Edits to a nanobody against a Gp49 family protein

The target, a Gp49 family protein from Pseudomonadota: MNNTSNAPRVTLSDIEAEIVSEFYFTASQGMLGESELGSKPASWTGWDNVTFCAIRLRNGTKVVGINYGAIDPAQHSEERGRKEARDAAIEQIWPLLGFRLRDALAVLKR

The starting nanobody, numbered sequentially along the chain: QVQLQESGGGLVQPGGSLRLSCAASGSVSSILAMGWYRQPPGKQREWVATITKRGRLHYADSVKGRFAISRDNAKNTVYLQMNDLKPEDTAVYYCNAPTGTSTSWGQGTQVTVSS

Predicted starting complex, target first:
Amino acid sequence: MNNTSNAPRVTLSDIEAEIVSEFYFTASQGMLGESELGSKPASWTGWDNVTFCAIRLRNGTKVVGINYGAIDPAQHSEERGRKEARDAAIEQIWPLLGFRLRDALAVLKR
Amino acid sequence: QVQLQESGGGLVQPGGSLRLSCAASGSVSSILAMGWYRQPPGKQREWVATITKRGRLHYADSVKGRFAISRDNAKNTVYLQMNDLKPEDTAVYYCNAPTGTSTSWGQGTQVTVSS
């Protein structure tokens, strides 16, 4: 979470500026990839709505966000799955950049 | 979207043969595999066979050696050749087509193996 003092704070814009690569896939796509290599497929049903978003930051840090799908499958869409997986990945980035900012501020207070 | 239309079901004697067809239309380039499932009377739907986009074939143990899945890319059609049919092969047969983000299903075609 962001620092609530008058000191500088991490913003979403800062996070977006650090992202150098991102990509998406579903559990169903992973199962298909394995089936092309010889593994017997399981049912595609129920795996179409598990979405992964992998993000790499400028310094090489990687995070993976996962949307596990809505309890009601009718509420799922590809667009929603990708957005929620990305949001979950970004939630992991906030504390990383917050820690970096605290280090920078600690140096400046000298 | 992908639409699937099945055909080829019917009534056949034990030891007979049938060929099922599944024609795909719509966003067919997004299809990553096509497969066959079946639902025997009073039982849950079970997997039968799959052909992947790159052409790898997979079969359930219960049909291996008797059934053959194949594809005609020019027609966007997948076939299930069913030989040496047995009463336990009686089921509604469904075609499906996963895209990785969704899966389309056909309406089903009845196969009945009875003397």

All structures and binding outcomes here are computed predictions, not measurements.

1. Q: Do threonine 52 to tyrosine and glycine 100 to lysine make the nanobody a weaker binder?
A: Yes, it is predicted to be weaker. In the starting design, our baseline, Thr52 in CDR2 sits against the target's helical Ser35 and Glu36 and hydrogen-bonds to Glu36. The backbone of Gly100 in CDR3 bonds to target Thr26. The variant has no reliable pose, perhaps because larger side chains crowd these close approaches.

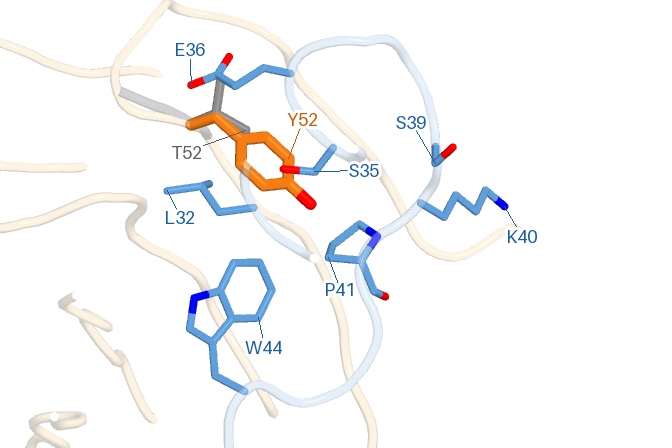
Threonine 52 to tyrosine, laid onto the baseline pose near target Ser35, Glu36 and Trp44, with the old side chain gray, the new one orange and target residues blue. Each close-up shows one of several predicted models, with close polar atoms joined by dashes; a bond that most other predictions lack is treated as absent in the text.

2. Q: How do histidine 58 to serine and proline 98 to leucine rate for binding?
A: Harmful, most likely, by the prediction. His58 in CDR2 lies across target Ser35, Gly38 and Pro41 and hydrogen-bonds to the Ser35 backbone, while Pro98 in CDR3 rests on target Trp44. The variant cannot be placed with confidence. Serine may be too small to cover the ring's patch, though losing the rigid proline could also matter.

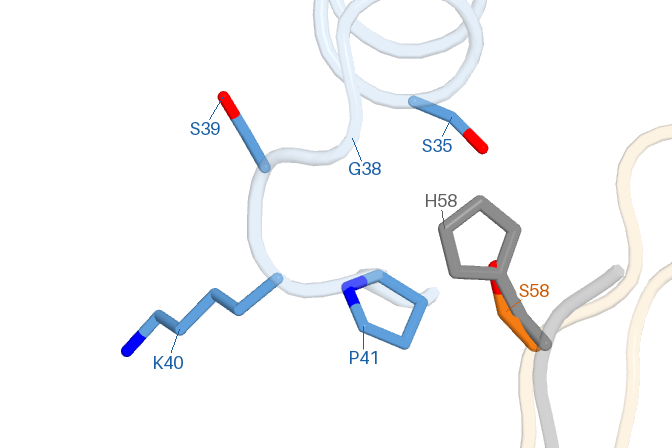
Histidine 58 to serine, with target Ser35, Gly38 and Pro41.

3. Q: Is binding gained or reduced with threonine 52 to glutamate and tyrosine 59 to phenylalanine?
A: Predicted binding is reduced, and no clear pose emerges. Glutamate would put a negative charge beside target Glu36, where threonine offers a hydrogen bond. Tyr59 in CDR2 bonds to target Lys40 through its backbone, which phenylalanine retains, so position 52 is the likelier culprit.

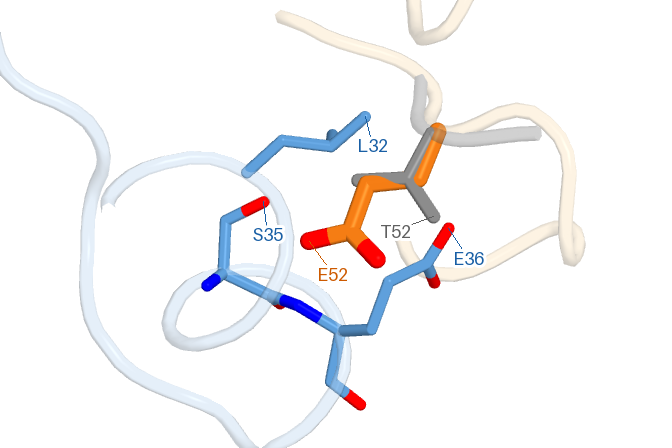
Threonine 52 to glutamate, laid onto the baseline pose beside target Leu32, Ser35 and Glu36.

4. Q: Do threonine 50 to serine and histidine 58 to phenylalanine help or harm binding?
A: They help greatly in the prediction, and both are carried into a new baseline. In CDR2, Ser50 meets target Trp44 where Thr50 met Pro41. Phe58 gives up histidine's hydrogen bond and Pro41 contact, keeps target Ser35 and Gly38, and adds Ser39, Lys40 and Trp44. The framework's Trp47 also trades Pro41 for Trp44, and its Asp61 loses a salt bridge to target Lys40. Burying the target's tryptophan plausibly outweighs the lost polar bonds, but neither edit can take the credit alone.

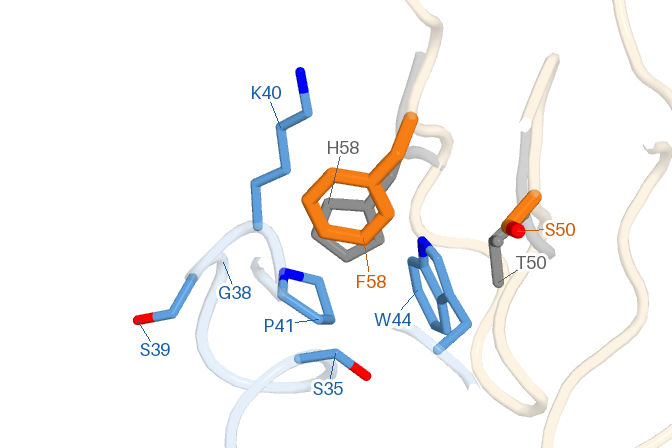
Histidine 58 to phenylalanine and threonine 50 to serine, with target Ser35, Gly38 to Pro41, and Trp44.

5. Q: Would arginine 56 to tryptophan, with glycine 100 to phenylalanine, make for a weaker binder?
A: Yes, a far weaker one is predicted. Arg56 in CDR2 hydrogen-bonds to the backbone of target Glu36 and leans on that residue and Gly38. Tryptophan lacks its charge and flexibility, and phenylalanine adds a ring where the binder's Gly100 approaches target Thr26. Either could explain why the variant finds no convincing position.

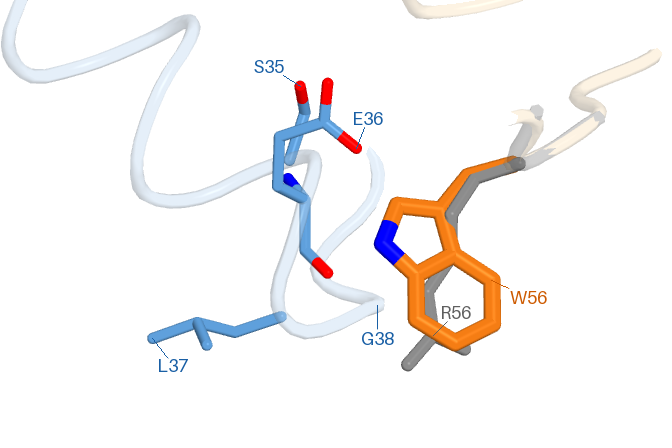
Arginine 56 to tryptophan, laid onto the baseline pose by target Ser35 to Gly38.

6. Q: How would you rate leucine 32 to threonine together with glycine 100 to alanine?
A: Very harmful, the modelling suggests, and the pose becomes uncertain. The binder's Leu32, in CDR1, makes a hydrophobic contact with the target's own Leu32, which a shorter, more polar threonine would cover less well. Alanine adds only a methyl group, but CDR3 may need a backbone shape that glycine adopts most easily.

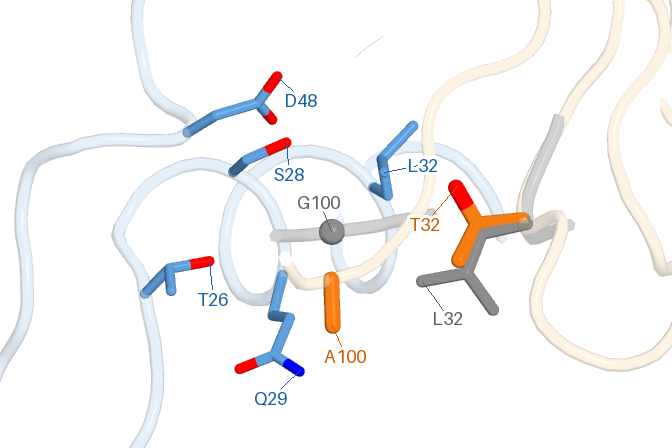
Glycine 100 to alanine and leucine 32 to threonine, laid onto the baseline pose near target Thr26, Gln29 and Leu32.

7. Q: Do phenylalanine 58 to leucine and proline 98 to leucine bring a gain or a reduction in binding?
A: A large predicted reduction. In this baseline, Phe58 spans the target's Gly38 to Lys40 loop and Trp44, while Pro98 touches target Leu32. The variant yields no dependable complex. Leucine is hydrophobic too, so the shape of the flat ring at 58 may matter, although the proline edit clouds that reading.

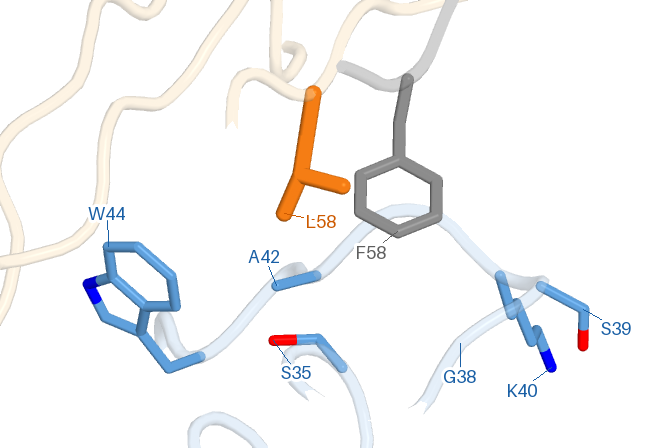
Phenylalanine 58 to leucine, with target Ser35, Gly38, Lys40 and Trp44.

8. Q: Plainly, does phenylalanine 58 to leucine, paired with threonine 101 to lysine, help or harm?
A: It badly harms computed binding. Thr101 in CDR3 rests against the target's helical Glu78, so lysine might have offered a favorable charge pairing, but no trustworthy pose shows one. Leucine at 58 has now lost with different partners, which strengthens the suspicion that the ring is needed.

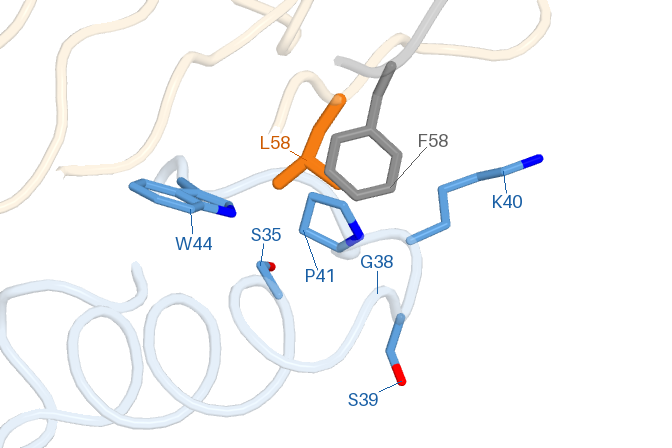
Phenylalanine 58 to leucine, with target Ser35, Gly38 to Pro41, and Trp44.

9. Q: Might serine 102 to threonine and threonine 103 to proline weaken the binder?
A: Yes, severely, according to the prediction, which leaves its placement unresolved. In CDR3, Ser102 only grazes the target's loop residue Asp48, whereas Thr103 hydrogen-bonds to it through both backbone and side chain. Proline has neither a backbone NH nor a hydroxyl to donate, making it the more probable cause.

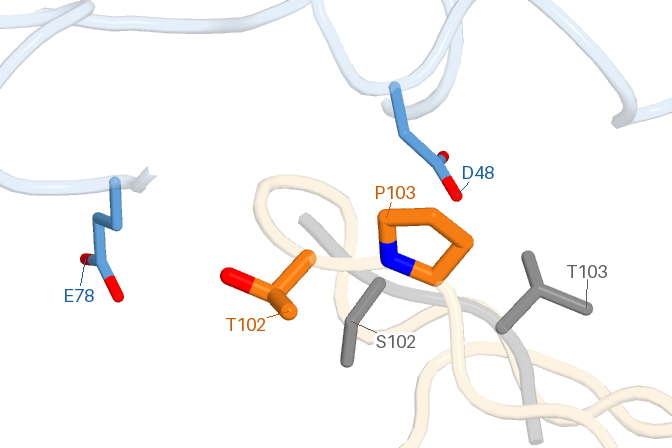
Threonine 103 to proline and serine 102 to threonine, with target Asp48 and Glu78.

10. Q: What rating do arginine 54 to glycine and arginine 56 to glutamate earn?
A: Strongly harmful, most likely, as modelled. Both CDR2 arginines lie against target Glu36, with Arg54 bonding to it through the binder's backbone. The edits strip positive charge from around this acidic residue and add a negative one. Repulsion and a floppier loop could each account for the lack of a settled pose.

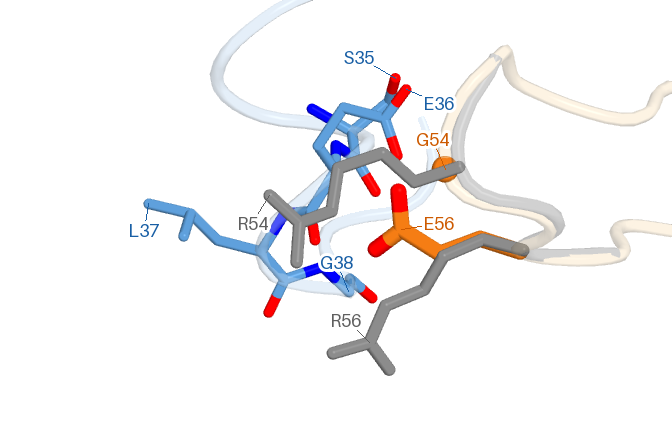
Arginine 56 to glutamate and arginine 54 to glycine, laid onto the baseline pose near target Ser35 to Gly38.

11. Q: With asparagine 96 to serine and glycine 100 to asparagine, is binding gained or reduced?
A: Sharply reduced in the prediction, with no credible docking. Asn96 in CDR3 just brushes target Thr45, so there is little direct contact to lose, though it could support the loop. Asparagine can often adopt glycine's unusual backbone angles, but its side chain may not fit near target Thr26.

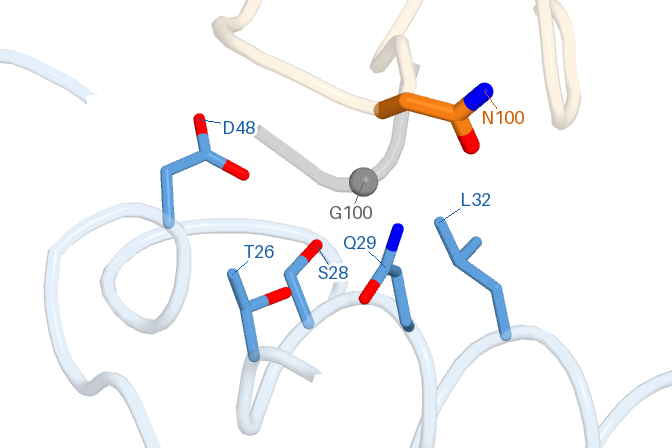
Glycine 100 to asparagine, laid onto the baseline pose near target Thr26, Ser28 and Gln29.

12. Q: Are leucine 32 to glutamine and alanine 33 to leucine a help or a harm?
A: A large harm to predicted binding. In CDR1, glutamine replaces a hydrophobic partner of target Leu32 with a polar amide. The binder's Ala33 only skims target Leu32 and Trp44, but that need not mean there is room to grow. With the variant's position in doubt, polarity and crowding both remain possible causes.

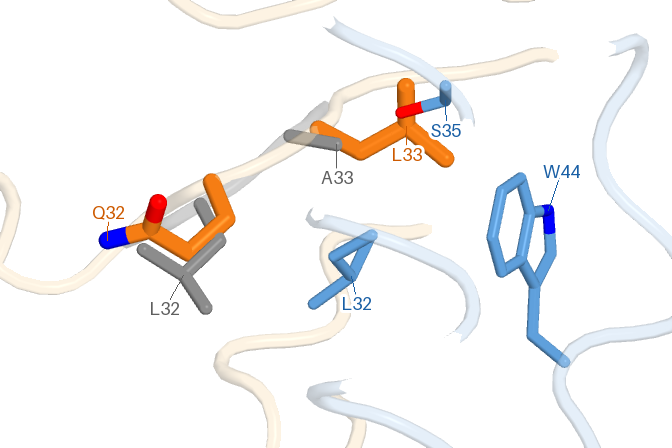
Alanine 33 to leucine and leucine 32 to glutamine, with target Leu32, Ser35 and Trp44.

13. Q: Is the binder any weaker with phenylalanine 58 to tyrosine and proline 98 to methionine?
A: Not weaker; it is predicted to be stronger, and both edits join the baseline. Tyr58 keeps phenylalanine's packing and restores the hydrogen bond to the target's Ser35 backbone that histidine once made. Met98 keeps proline's contact with target Leu32 and also reaches Trp44, as suits a flexible hydrophobic side chain. Either or both may supply the gain, and proline is evidently not essential at 98.

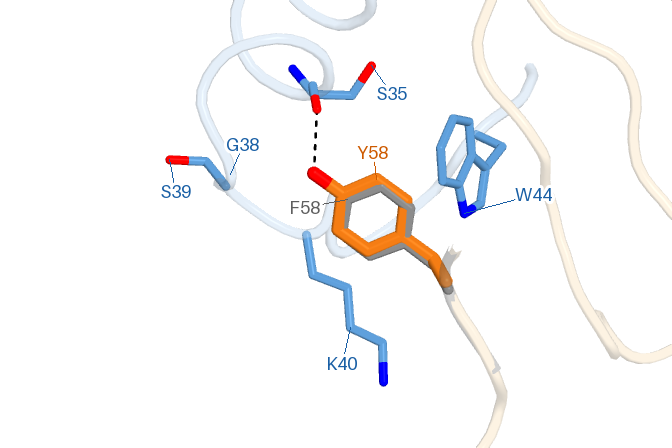
Phenylalanine 58 to tyrosine, with target Ser35, Gly38 to Lys40, and Trp44.

14. Q: How do you rate glycine 100 to leucine alongside threonine 101 to asparagine?
A: Very harmful to expected binding. These CDR3 neighbors supply the baseline's backbone bond to target Thr26 and its contact with target Glu78, and the variant has no well-defined pose. Replacements for Gly100, small or large, have accompanied a loss each time, suggesting a tight fit or a special backbone shape, though none comes alone.

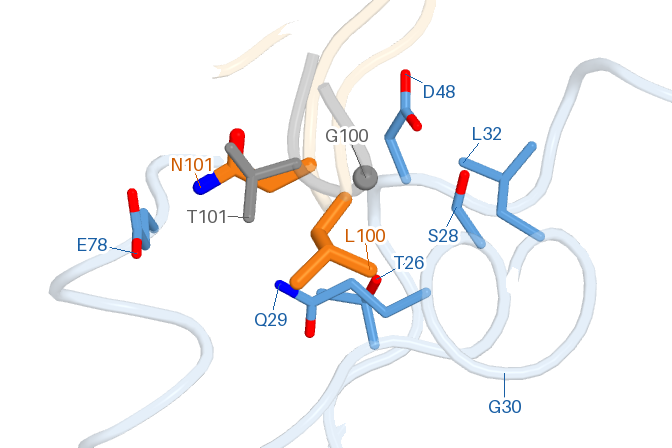
Threonine 101 to asparagine and glycine 100 to leucine, laid onto the baseline pose near target Thr26, Asp48 and Glu78.

15. Q: Does binding rise or fall with alanine 33 to phenylalanine and tyrosine 59 to aspartate?
A: It falls steeply in the prediction. Phe33 turns alanine's glancing touch into packing on target Met31, Leu32 and Trp44. The binder's Leu32 picks up target Ser28 and Gln29, and its Thr52 picks up Trp44. However, Met98 loses target Leu32 and Trp44, and Asp59 makes no lasting contact where Tyr59 bonded to target Lys40. The new ring may displace methionine, so added contacts appear to come at the cost of better ones.

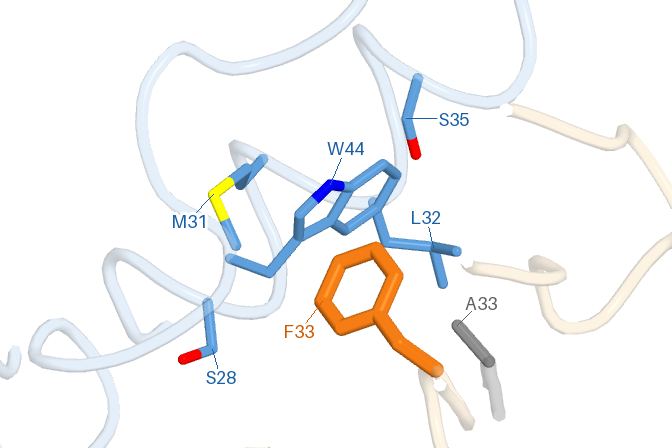
Alanine 33 to phenylalanine, with target Met31, Leu32 and Trp44.

16. Q: In plain terms, do arginine 56 to isoleucine and threonine 103 to asparagine help or harm?
A: They harm predicted binding greatly, leaving no reliable arrangement of the partners. Isoleucine's side chain cannot make the bond that Arg56 forms with the target's Glu36 backbone. Asparagine can donate hydrogen bonds, but its geometry may suit target Asp48 less well than threonine's does.

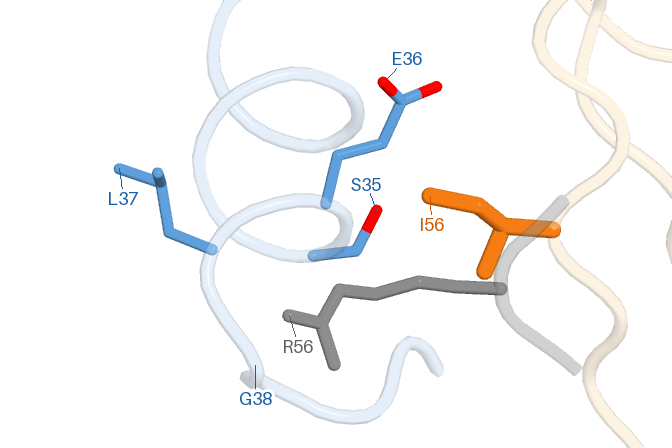
Arginine 56 to isoleucine, with target Ser35 to Gly38.

17. Q: Could arginine 56 to glutamine and serine 102 to threonine leave the binder weaker?
A: Yes, much weaker in the prediction, and its pose cannot be pinned down. Glutamine remains a hydrogen-bond donor but lacks arginine's reach and charge near target Glu36. That seems the likelier cause, since Ser102 hardly meets target Asp48, although threonine at 102 appears only in losing variants too.

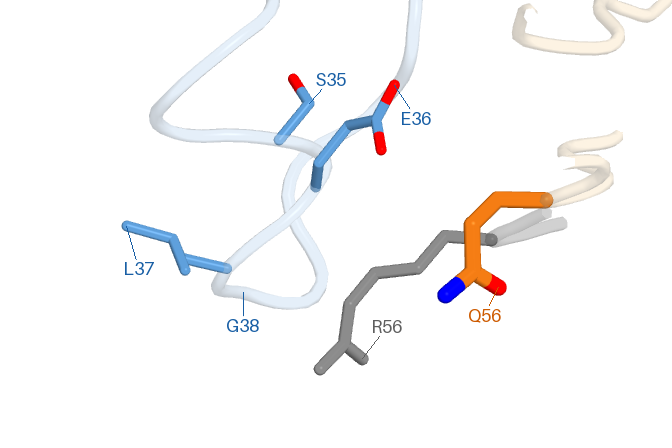
Arginine 56 to glutamine, with target Ser35 to Gly38.

The best design overall is variant 13, which differs from the start by threonine 50 to serine, histidine 58 to tyrosine and proline 98 to methionine. It is predicted to bind far better than the start, with moderate confidence in the modelled interface.

Its sequence: QVQLQESGGGLVQPGGSLRLSCAASGSVSSILAMGWYRQPPGKQREWVASITKRGRLYYADSVKGRFAISRDNAKNTVYLQMNDLKPEDTAVYYCNAMTGTSTSWGQGTQVTVSS

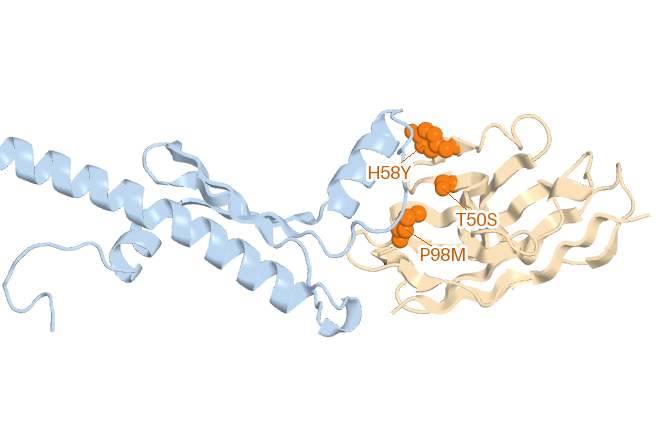
The whole final complex, with the target pale blue, the binder pale orange and the side chains that differ from the start as orange spheres.

What does this target want from a binder? The predictions favor hydrophobic cover for the target's Leu32 and Trp44, supplied by the binder's Leu32, Trp47 and Met98, with small residues at 33 and 50. They favor an aromatic ring at binder position 58, lying along the target's Gly38 to Lys40 loop; the best design uses tyrosine, which also bonds to the target's Ser35 backbone.

Around target Glu36, they favor a small hydroxyl side chain at binder position 52, backbone bonds from Lys53 and Arg54, and a long, positive arginine at 56. The remaining anchors are the binder's Tyr59 backbone at target Lys40, Gly100 at target Thr26, Thr101 at target Glu78 and Thr103 at target Asp48.

The predictions disfavor acidic residues facing target Glu36 and, on the binder, polar residues at 32, bulk at 33 or 52, loss of the ring at 58, any side chain at 100, and proline or asparagine at 103. Because every variant pairs its edits, each preference is an inference from those combinations.